# Antibody mutations against a PqqD family protein

The target is a PqqD family protein from Bacteroidota.

Target sequence: MRELLMRILRKKQNLVARRVGDEYILVPVVNKVAEMDKVYTLNEVGAFIWDQIDGKKTVDEIIQAVTHQYEVKRIIAQDDVINFIKKTENIILN

Starting antibody Fv, numbered sequentially along each chain: VH: QVQLQQPGAELVKPGASVKLSCKASGYTSLYPQDHWVKQRPGRGLEWIGRIQTDSGRTKYNEKFKSKATLTVDKPSSTAYMQLSSLTSEDSAVYYCARIDLRRVFALGYWGQGTTLTVSS VL: QAVVTQESALTTSPGETVTLTCRSSTGFDSTDSYVNWVQEKPDHLFTGLIGGTSKRVPGVPARFSGSLIGDKAALTITGAQTEDEAIYFCALYSDNIYVFGGGTKLTVL

The two are predicted to dock like this:
């Protein structure tokens, strides 16, 4: 856990983010073609977490951002961020 | 240059209400939070509350829940704090300070404060 | 609610290293609480120095650093300058609220 909290995450390149209705969608683009069968759909909290992945914040700092934005206990924010990382492991870099 | 603009002074009578403004300019933040802080001479700083400009969500210090109301006007990039039922205890300098959640989690940028005088 | 305590005053000299401390009645848990450091200069000029306990605000001189030392949060000024004469506040972020300390007046002679 402590080692994960100190990690700095980066987004893989060639992703397009779009808002479709109430959802936020990440689409991988390979050779200028959207891979629509590999779409990631994010709710509001997921979209916020994604926006916090900037290659500068540690995972701990992203969890802190969630507590500021959503006024939740640290343990809840931590669970949300860790679950987000697991679900998006194929589009983030460590 | 100051990036948070506040009026320098307000003079009001006891029992009235006042609405203090904090206009942000310059760099556009994605997830800004505007925090409000009270300073009286010799009494240090008291955190009043904060408002998220993207959602309007607020959190208040319990001490100030019945005194202060925070709002934001997104088109003008202006945060407001209304203080109600003013007494001499409300005479103070009031600051807005900004946190941008995409950056360091610090009260990094402060307005120059509004001096509120509550006097009959 | 936490009570946050700071030295009321400290004196240092140009070029010296000085450490200001900040203690909380509820303690510091690095996973549940974070410390901000803010500088007040004359005429109500406030500048944030440190957030998240140890991260400098962009543009803040490298001589300012934040850390935890024992049961206290610390602001260390390595090689103090005459312009560092100011009042320094810590603010504890915990349970989605901020609590300020009483401030430390730093004199640089």
């Amino acid at each position: 856990m402590r080692e994960l909290l100190m990690r700095i995450l980066r987004k893989k390149q060639n992703l397009v983010a779009r808002r479709v209705g109430d959802e936020y969608i990440l689409v991988p683009v390979v050779n200028k073609v959207a891979e629509m069968d590999k779409v990631y759909t994010l709710n509001e909290v997921g979209a916020f977490i994604w926006d916090q992945i900037d290659g500068k914040k540690t995972v701990d700092e992203i969890i802190q951002a969630v507590t500021h934005q959503y006024e939740v206990k640290r343990i809840i924010a931590q669970d949300d961020v860790i679950n987000f990382i697991k679900k998006t492991e194929n589009i983030i870099l460590n | 240059q100051v990036q948070l603009q506040q009026p320098g002074a307000e003079l009001v009578k006891p029992g009235a209400s006042v609405k203090l403004s904090c206009k942000a300019s310059g760099y556009t933040s994605l997830y800004p939070q505007d925090h409000w802080v009270k300073q009286r001479p010799g009494r240090g700083l008291e955190w009043i509350g904060r408002i998220q400009t993207d959602s309007g969500r607020t959190k208040y210090n319990e001490k100030f829940k019945s005194k202060a109301t925070l709002t934001v006007d997104k088109p003008s990039s202006t945060a407001y704090m209304q203080l109600s039922s003013l007494t001499s205890e409300d005479s103070a300098v009031y600051y807005c300070a900004r946190i941008d959640l995409r950056r360091v989690f610090a009260l990094g940028y402060w307005g120059q404060g509004t001096t509120l005088t509550v006097s009959s | 609610q936490a009570v946050v305590t700071q030295e009321s005053a400290l004196t240092t000299s140009p070029g010296e290293t000085v450490t200001l401390t900040c203690r909380s009645s509820t303690g510091f848990d690095s996973t549940d609480s974070y410390v901000n450091w803010v500088q007040e200069k004359p005429d109500h000029l406030f500048t944030g120095l440190i957030g998240g306990t140890s991260k400098r605000v962009p543009g803040v001189p490298a001589r300012f650093s934040g850390s935890l030392i024992g049961d206290k949060a610390a602001l260390t000024i390595t090689g103090a300058q005459t312009e560092d004469e100011a009042i320094y506040f810590c603010a504890l972020y915990s349970d989605n609220i901020y609590v300020f300390g009483g401030g430390t007046k730093l004199t640089v002679l």

All structures and outcomes here are computational predictions, not assay measurements.

## Mutant 1

Problem: VL Tyr98, in CDR-L3, has no assignable contacts because the starting design has no reliable docking position. How does Y98W affect the predicted favourability of binding?

Solution: It goes down, so the starting design remains the parent sequence. The larger ring brings no settled binding mode, and contacts cannot explain the decline.

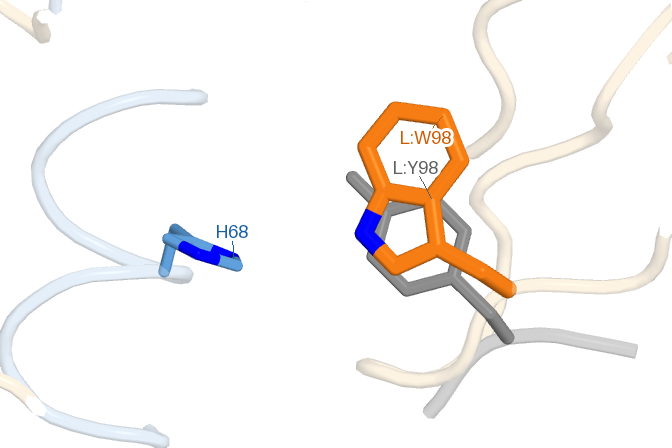
VL Y98W near target His68, with the old side chain gray, the new one orange and target residues blue. The close-ups each come from a single predicted structure, whose polar contacts are dashed; the discussion ignores those that don't recur across predictions.

## Mutant 2

Problem: VH Phe105 (CDR-H3) and VL Tyr93 (CDR-L3) have no established partners. Does combining VH F105P with VL Y93K improve modelled complementarity?

Solution: No, predicted binding worsens. Two aromatic rings are gone, but the docking stays uncertain and neither mutation can be singled out.

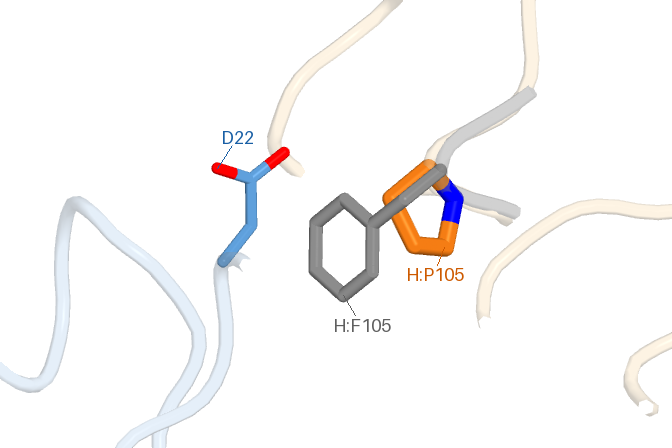
VH F105P near target Asp22, with the old binder laid onto the new pose.

## Mutant 3

Problem: Suppose you are considering VL Y93R alone, with the tyrosine's contacts still unknown. Is this mutant expected to bind better or worse than the parent sequence?

Solution: Worse, again without a dependable pose. Both positively charged replacements have now appeared in weaker mutants, suggesting that this position prefers a neutral or aromatic side chain.

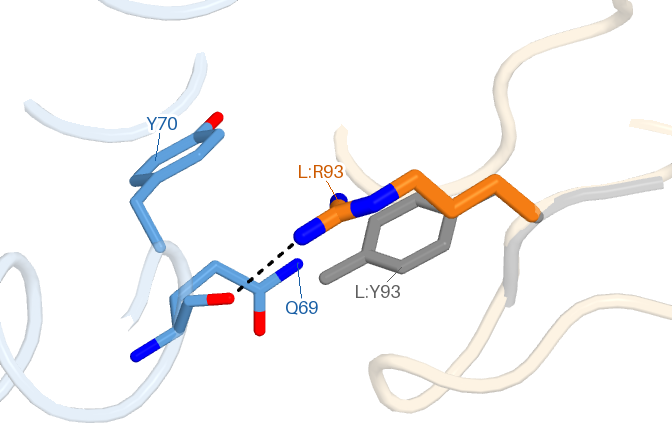
VL Y93R near target Gln69 and Tyr70, with the old binder laid onto the new pose.

## Mutant 4

Problem: Neither VH Arg102 (CDR-H3) nor VL Asn96 (CDR-L3) has defined contacts. Is VH R102H with VL N96I neutral for predicted binding?

Solution: Yes, roughly neutral. VH His102 rests against target Asp51, and VL Ile96 against target Glu71 and Val72. These contacts bring no clear advantage, and neither mutation is kept.

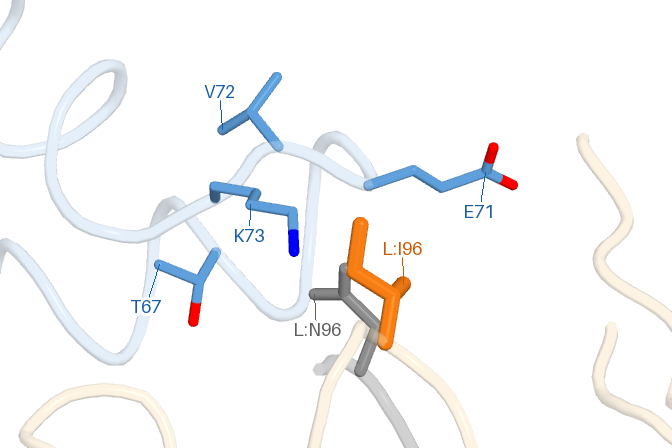
VL N96I with target Thr67, Glu71, Val72 and Lys73.

## Mutant 5

Problem: VH Tyr31 (CDR-H1), like VL Tyr93, cannot yet be placed on the target. How do VH Y31L and VL Y93R together affect the computed favourability of binding?

Solution: It falls, and the docking remains unresolved. VL Y93R is unfavourable by itself, so this says little about the leucine.

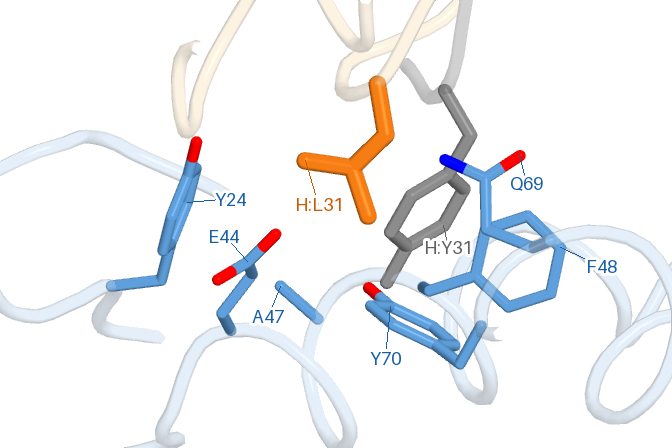
VH Y31L near target Phe48, Gln69 and Tyr70, with the old binder laid onto the new pose.

## Mutant 6

Problem: VH Leu101 lies in CDR-H3, its partners undetermined. Does L101A improve modelled complementarity?

Solution: No, predicted binding weakens. Shortening leucine to alanine may remove useful hydrophobic surface, although there is no trustworthy pose to confirm this.

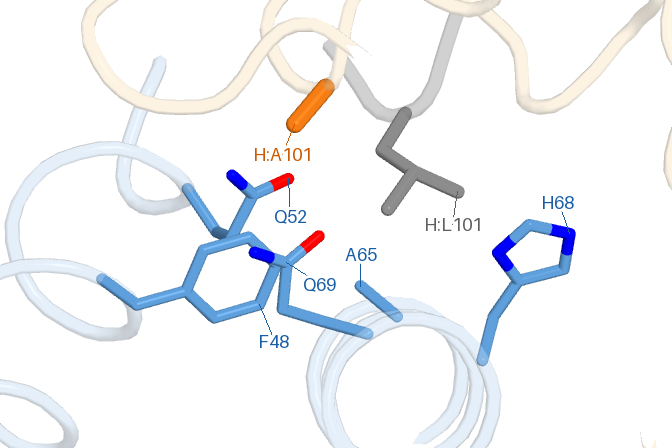
VH L101A with target Phe48, Gln52, Ala65, His68 and Gln69.

## Mutant 7

Problem: You could order a mutant pairing VL G52E (CDR-L2) with VL Y98S (CDR-L3), two positions without known contacts. Is it expected to bind better or worse than the parent sequence?

Solution: Worse. It adds a charge at a flexible glycine and removes a ring, but the uncertain docking leaves the cause open.

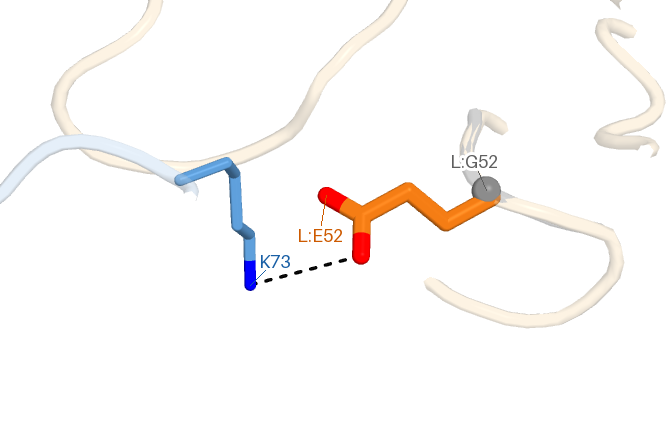
VL G52E near target Lys73, with the old binder laid onto the new pose.

## Mutant 8

Problem: VH Leu30 (CDR-H1) and VH Gln52 (CDR-H2) have no identifiable partners. Is VH L30K with VH Q52I neutral for predicted binding?

Solution: No, it is beneficial, and this mutant becomes the parent sequence. The antibody now adopts a defined position, with VH Lys30 forming a salt bridge to target Asp51 and VH Ile52 lying against target Gln69. Charge pairing and nonpolar packing may both help anchor it on the target's helices, but their contributions cannot be separated.

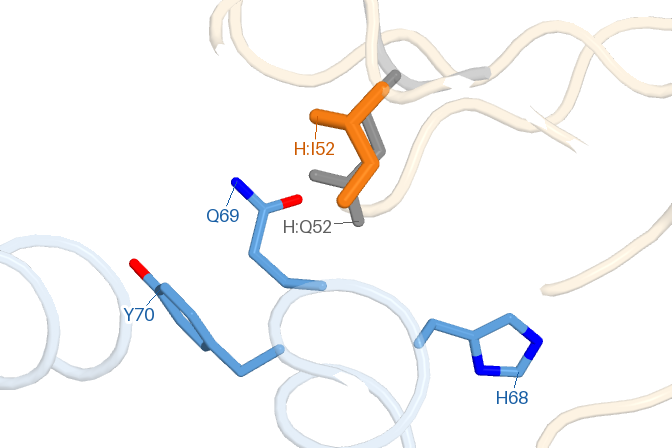
VH Q52I with target His68, Gln69 and Tyr70.

## Mutant 9

Problem: VH Tyr31 now packs against target Phe48 and Asp51 and hydrogen-bonds to the latter, while VH Ile52 contacts target Gln69. How do VH Y31L and VH I52E together affect the predicted favourability of binding?

Solution: It drops sharply, and the defined pose disappears. Leucine lacks tyrosine's ring and hydroxyl, while glutamate puts a charge at a packing site. Either could be responsible.

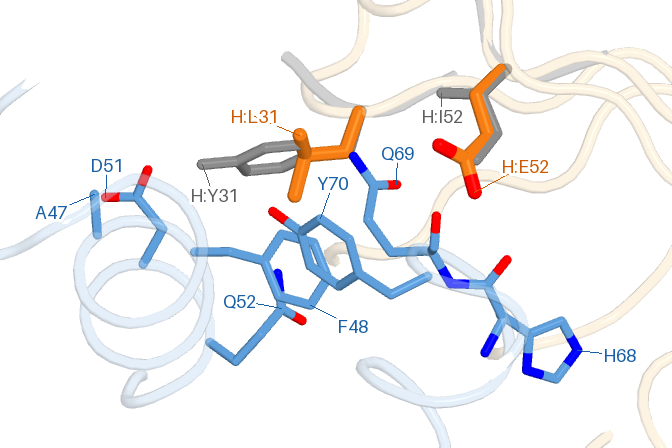
VH Y31L and I52E near target Phe48, Asp51 and Gln69, with the mutant laid onto the earlier design's pose.

## Mutant 10

Problem: VL Ser30 (CDR-L1) makes no lasting contact. VL Asn96 hydrogen-bonds to the backbone of target Thr67 and touches target Glu71. Does VL S30A with VL N96H improve modelled complementarity?

Solution: No, predicted binding is essentially unchanged, and the parent sequence stays. VL Ala30 also lacks steady contact. VL His96 packs against target Thr67, Glu71 and Val72, hydrogen-bonding to the Val72 backbone.

Changes elsewhere may offset this. VH Gln33 and VL Tyr98 lose interactions with target His68, VL Thr31 loses its backbone hydrogen bond to target Arg74, and VH Asp54 approaches the like-charged target Glu44.

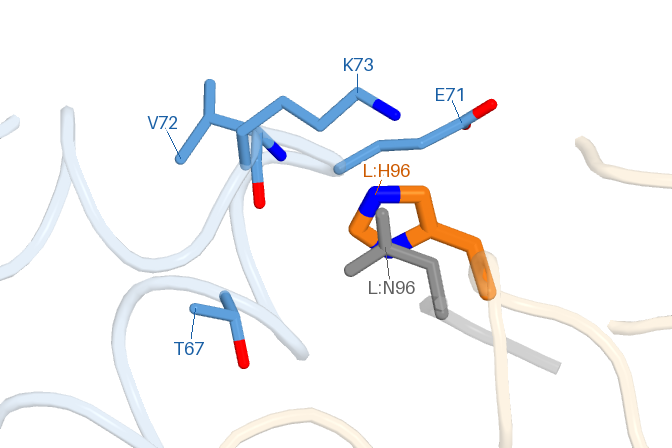
VL N96H with target Thr67, Glu71, Val72 and Lys73.

## Mutant 11

Problem: VH Phe105 sits against target Lys57, Glu61, Gln64 and Ala65. If you order F105Y, should you expect better or worse binding than with the parent sequence?

Solution: Neither; the prediction is about the same, and phenylalanine stays. Tyrosine preserves the packing and adds a hydrogen bond to target Gln52, which may only repay the cost of taking the hydroxyl out of water.

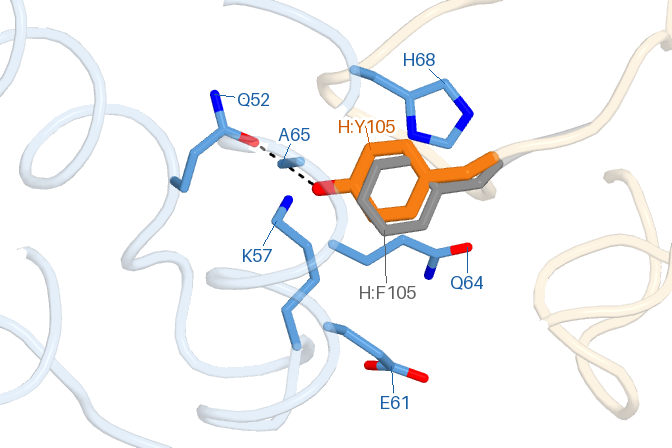
VH F105Y with target Gln52, Lys57, Glu61, Gln64 and Ala65.

## Mutant 12

Problem: VH Tyr31 engages target Phe48 and Asp51, whereas VH Arg57 (CDR-H2) only grazes target Gln69 and Tyr70. Is VH Y31W with VH R57M neutral for predicted binding?

Solution: No, it is strongly detrimental, and the docking becomes uncertain. Tryptophan is bulkier and lacks the hydroxyl suited to target Asp51. That is a plausible cause, though losing the arginine may also matter.

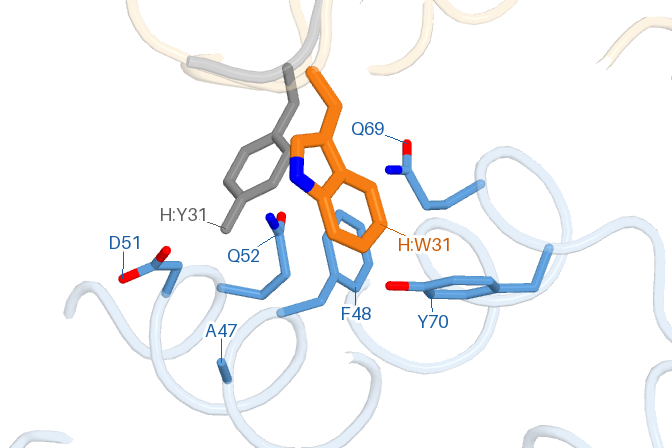
VH Y31W near target Phe48 and Asp51, with the mutant laid onto the earlier design's pose.

## Mutant 13

Problem: The ring of VH Phe105 still covers target Lys57, Glu61, Gln64 and Ala65. How does F105P alone affect the computed favourability of binding?

Solution: It rises, and this becomes the parent sequence. Proline touches only target Gln64, but its neighbours adjust. VH Leu101 gains packing against target Ala65 and switches its backbone hydrogen bond from target Lys57 to Gln52, while VL Tyr34 gains packing against target Asp60.

A compact, rigid residue may let CDR-H3 settle better than either aromatic ring does. Mutant 2 also carried this proline, but alongside VL Y93K and in a different background.

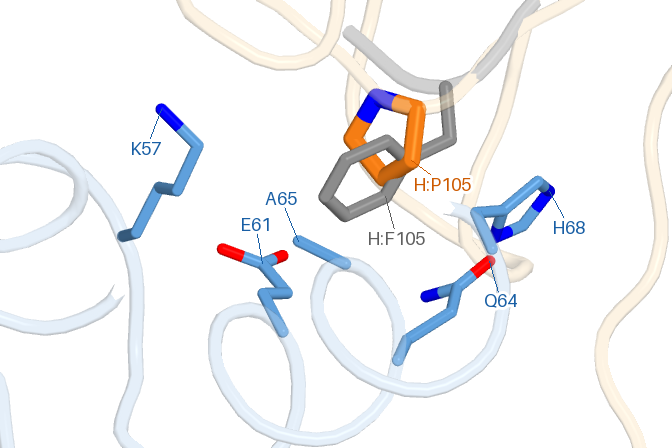
VH F105P with target Lys57, Glu61, Gln64, Ala65 and His68.

## Mutant 14

Problem: In CDR-H3, VH Arg102 hydrogen-bonds through its backbone to target Lys57, and VH Gly108 has no persistent contact. Does VH R102N with VH G108E improve modelled complementarity?

Solution: Yes, predicted binding improves, and both mutations carry forward. VH Asn102 keeps the backbone bond, while VH Glu108 finds no steady partner. The VH Leu101 backbone bond returns from target Gln52 to Lys57, and VL Tyr34 gains packing against target Arg74. Less positive charge near target Lys57 may help, but neither mutation is tested alone.

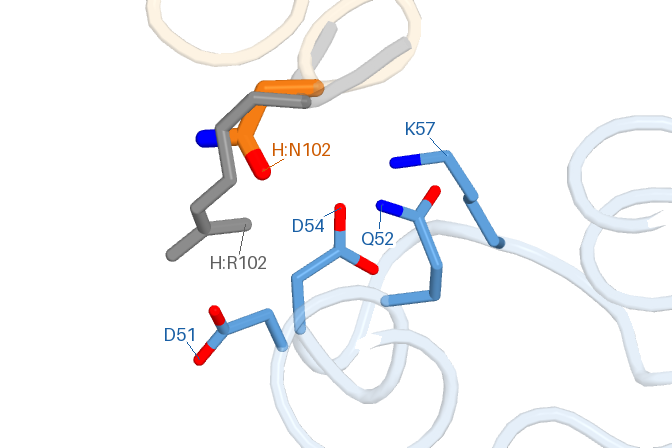
VH R102N with target Asp51, Gln52, Asp54 and Lys57.

## Mutant 15

Problem: VH Ile52 contacts target Gln69. VL Tyr34 (CDR-L1) packs against target Asp60, Gln64 and Arg74 and hydrogen-bonds to Asp60 and Arg74. Would a mutant with VH I52T and VL Y34S be expected to bind better or worse than the parent sequence?

Solution: Worse. VH Thr52 only brushes target His68 and Gln69, and VL Ser34 makes just a hydrogen bond to target Gln64. VH Arg50, Asp54 and Arg57 gain contacts with the target's His68 backbone, Gln69 and Tyr70 respectively, but these apparently cannot make up for what the two smaller side chains give up.

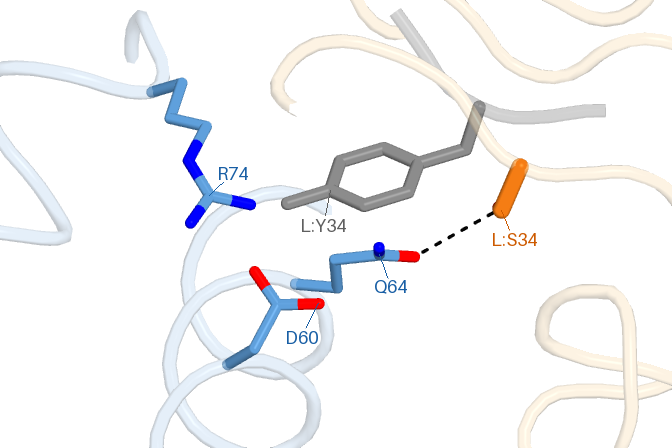
VL Y34S with target Asp60, Gln64 and Arg74.

## Mutant 16

Problem: Neither VH Val104 (CDR-H3) nor VL Ser33 (CDR-L1) touches the target consistently. Is VH V104P with VL S33D neutral for predicted binding?

Solution: No, it is beneficial, and both mutations join the parent sequence. VH Pro104 packs against target Glu61, while VL Asp33 has no steady contact. VH Pro105 gains target Ala65, and the VH Leu101 backbone regains its bond to target Gln52, although VL Lys55 loses its packing and salt bridge with target Glu61. Adjacent prolines may hold the loop in a fitting shape, but the aspartate could contribute too.

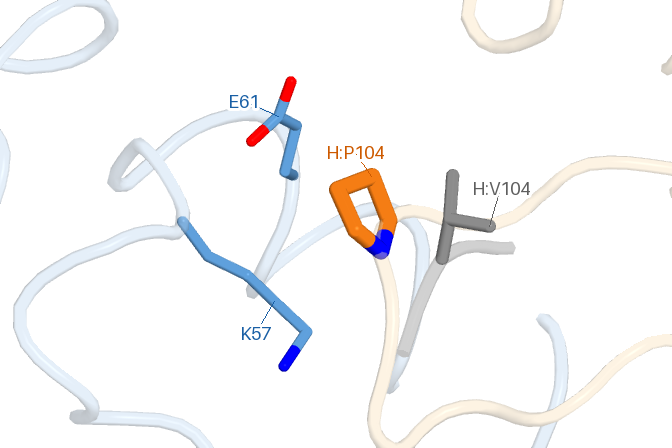
VH V104P with target Lys57 and Glu61.

## Mutant 17

Problem: VL Tyr34 hydrogen-bonds to target Asp60 and Arg74 and packs against both, as well as target Gln64. How does Y34K affect the predicted favourability of binding?

Solution: It falls steeply, so tyrosine stays. Lysine forms a salt bridge with target Asp60 and still touches Gln64, but it brings a positive charge close to target Arg74. This site of mixed charge seems to need a neutral residue that spans both partners, which would also account for the shortfall with serine.

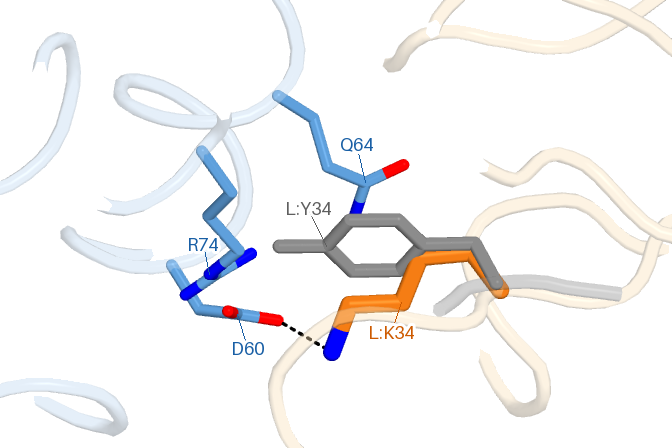
VL Y34K with target Asp60, Gln64 and Arg74.

## What the target wants

Mutant 16 is the best design overall, with a confidently modelled interface and far better predicted binding than the start. It carries VH L30K, Q52I, R102N, V104P, F105P and G108E, plus VL S33D.

Final sequence: VH: QVQLQQPGAELVKPGASVKLSCKASGYTSKYPQDHWVKQRPGRGLEWIGRIITDSGRTKYNEKFKSKATLTVDKPSSTAYMQLSSLTSEDSAVYYCARIDLNRPPALEYWGQGTTLTVSS VL: QAVVTQESALTTSPGETVTLTCRSSTGFDSTDDYVNWVQEKPDHLFTGLIGGTSKRVPGVPARFSGSLIGDKAALTITGAQTEDEAIYFCALYSDNIYVFGGGTKLTVL

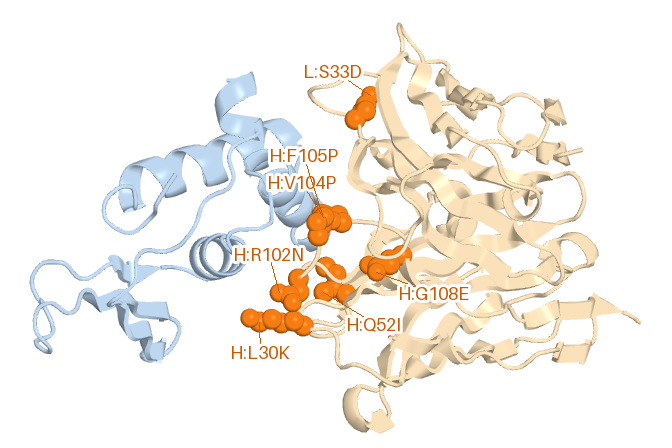
The final complex, with the target pale blue, the binder pale orange and side chains that differ from the start as orange spheres.

On the heavy chain, the predictions favor a positive VH Lys30 opposite target Asp51, an aromatic hydroxyl at VH Tyr31 for target Phe48 and Asp51, and a nonpolar VH Ile52 against target Gln69. In CDR-H3, they favor a hydrophobic VH Leu101 among target Phe48, Ala65, His68 and Gln69. The backbones of VH Leu101 and Asn102 bond to target Lys57, and compact prolines at VH 104 and 105 lie along the target helix from Glu61 to His68.

On the light chain, they favor tyrosines. VL Tyr34 spans target Asp60 and Arg74, VL Tyr93 hydrogen-bonds to target Thr67 and the His68 backbone, and VL Tyr98 bonds to target His68. Salt bridges from VH Lys59 to target Glu71 and from VL Asp95 to target Lys73 also engage the adjoining target loop, though neither is tested by mutation.

The predictions argue against positive charge at VL 34 or VL 93, shortening VH Leu101 and replacing VL Tyr98. Replacing VH Tyr31 or Ile52 also looks risky, although that evidence comes only from paired mutations. An added hydrogen bond or salt bridge is not enough by itself, especially if it costs packing or brings like charges together.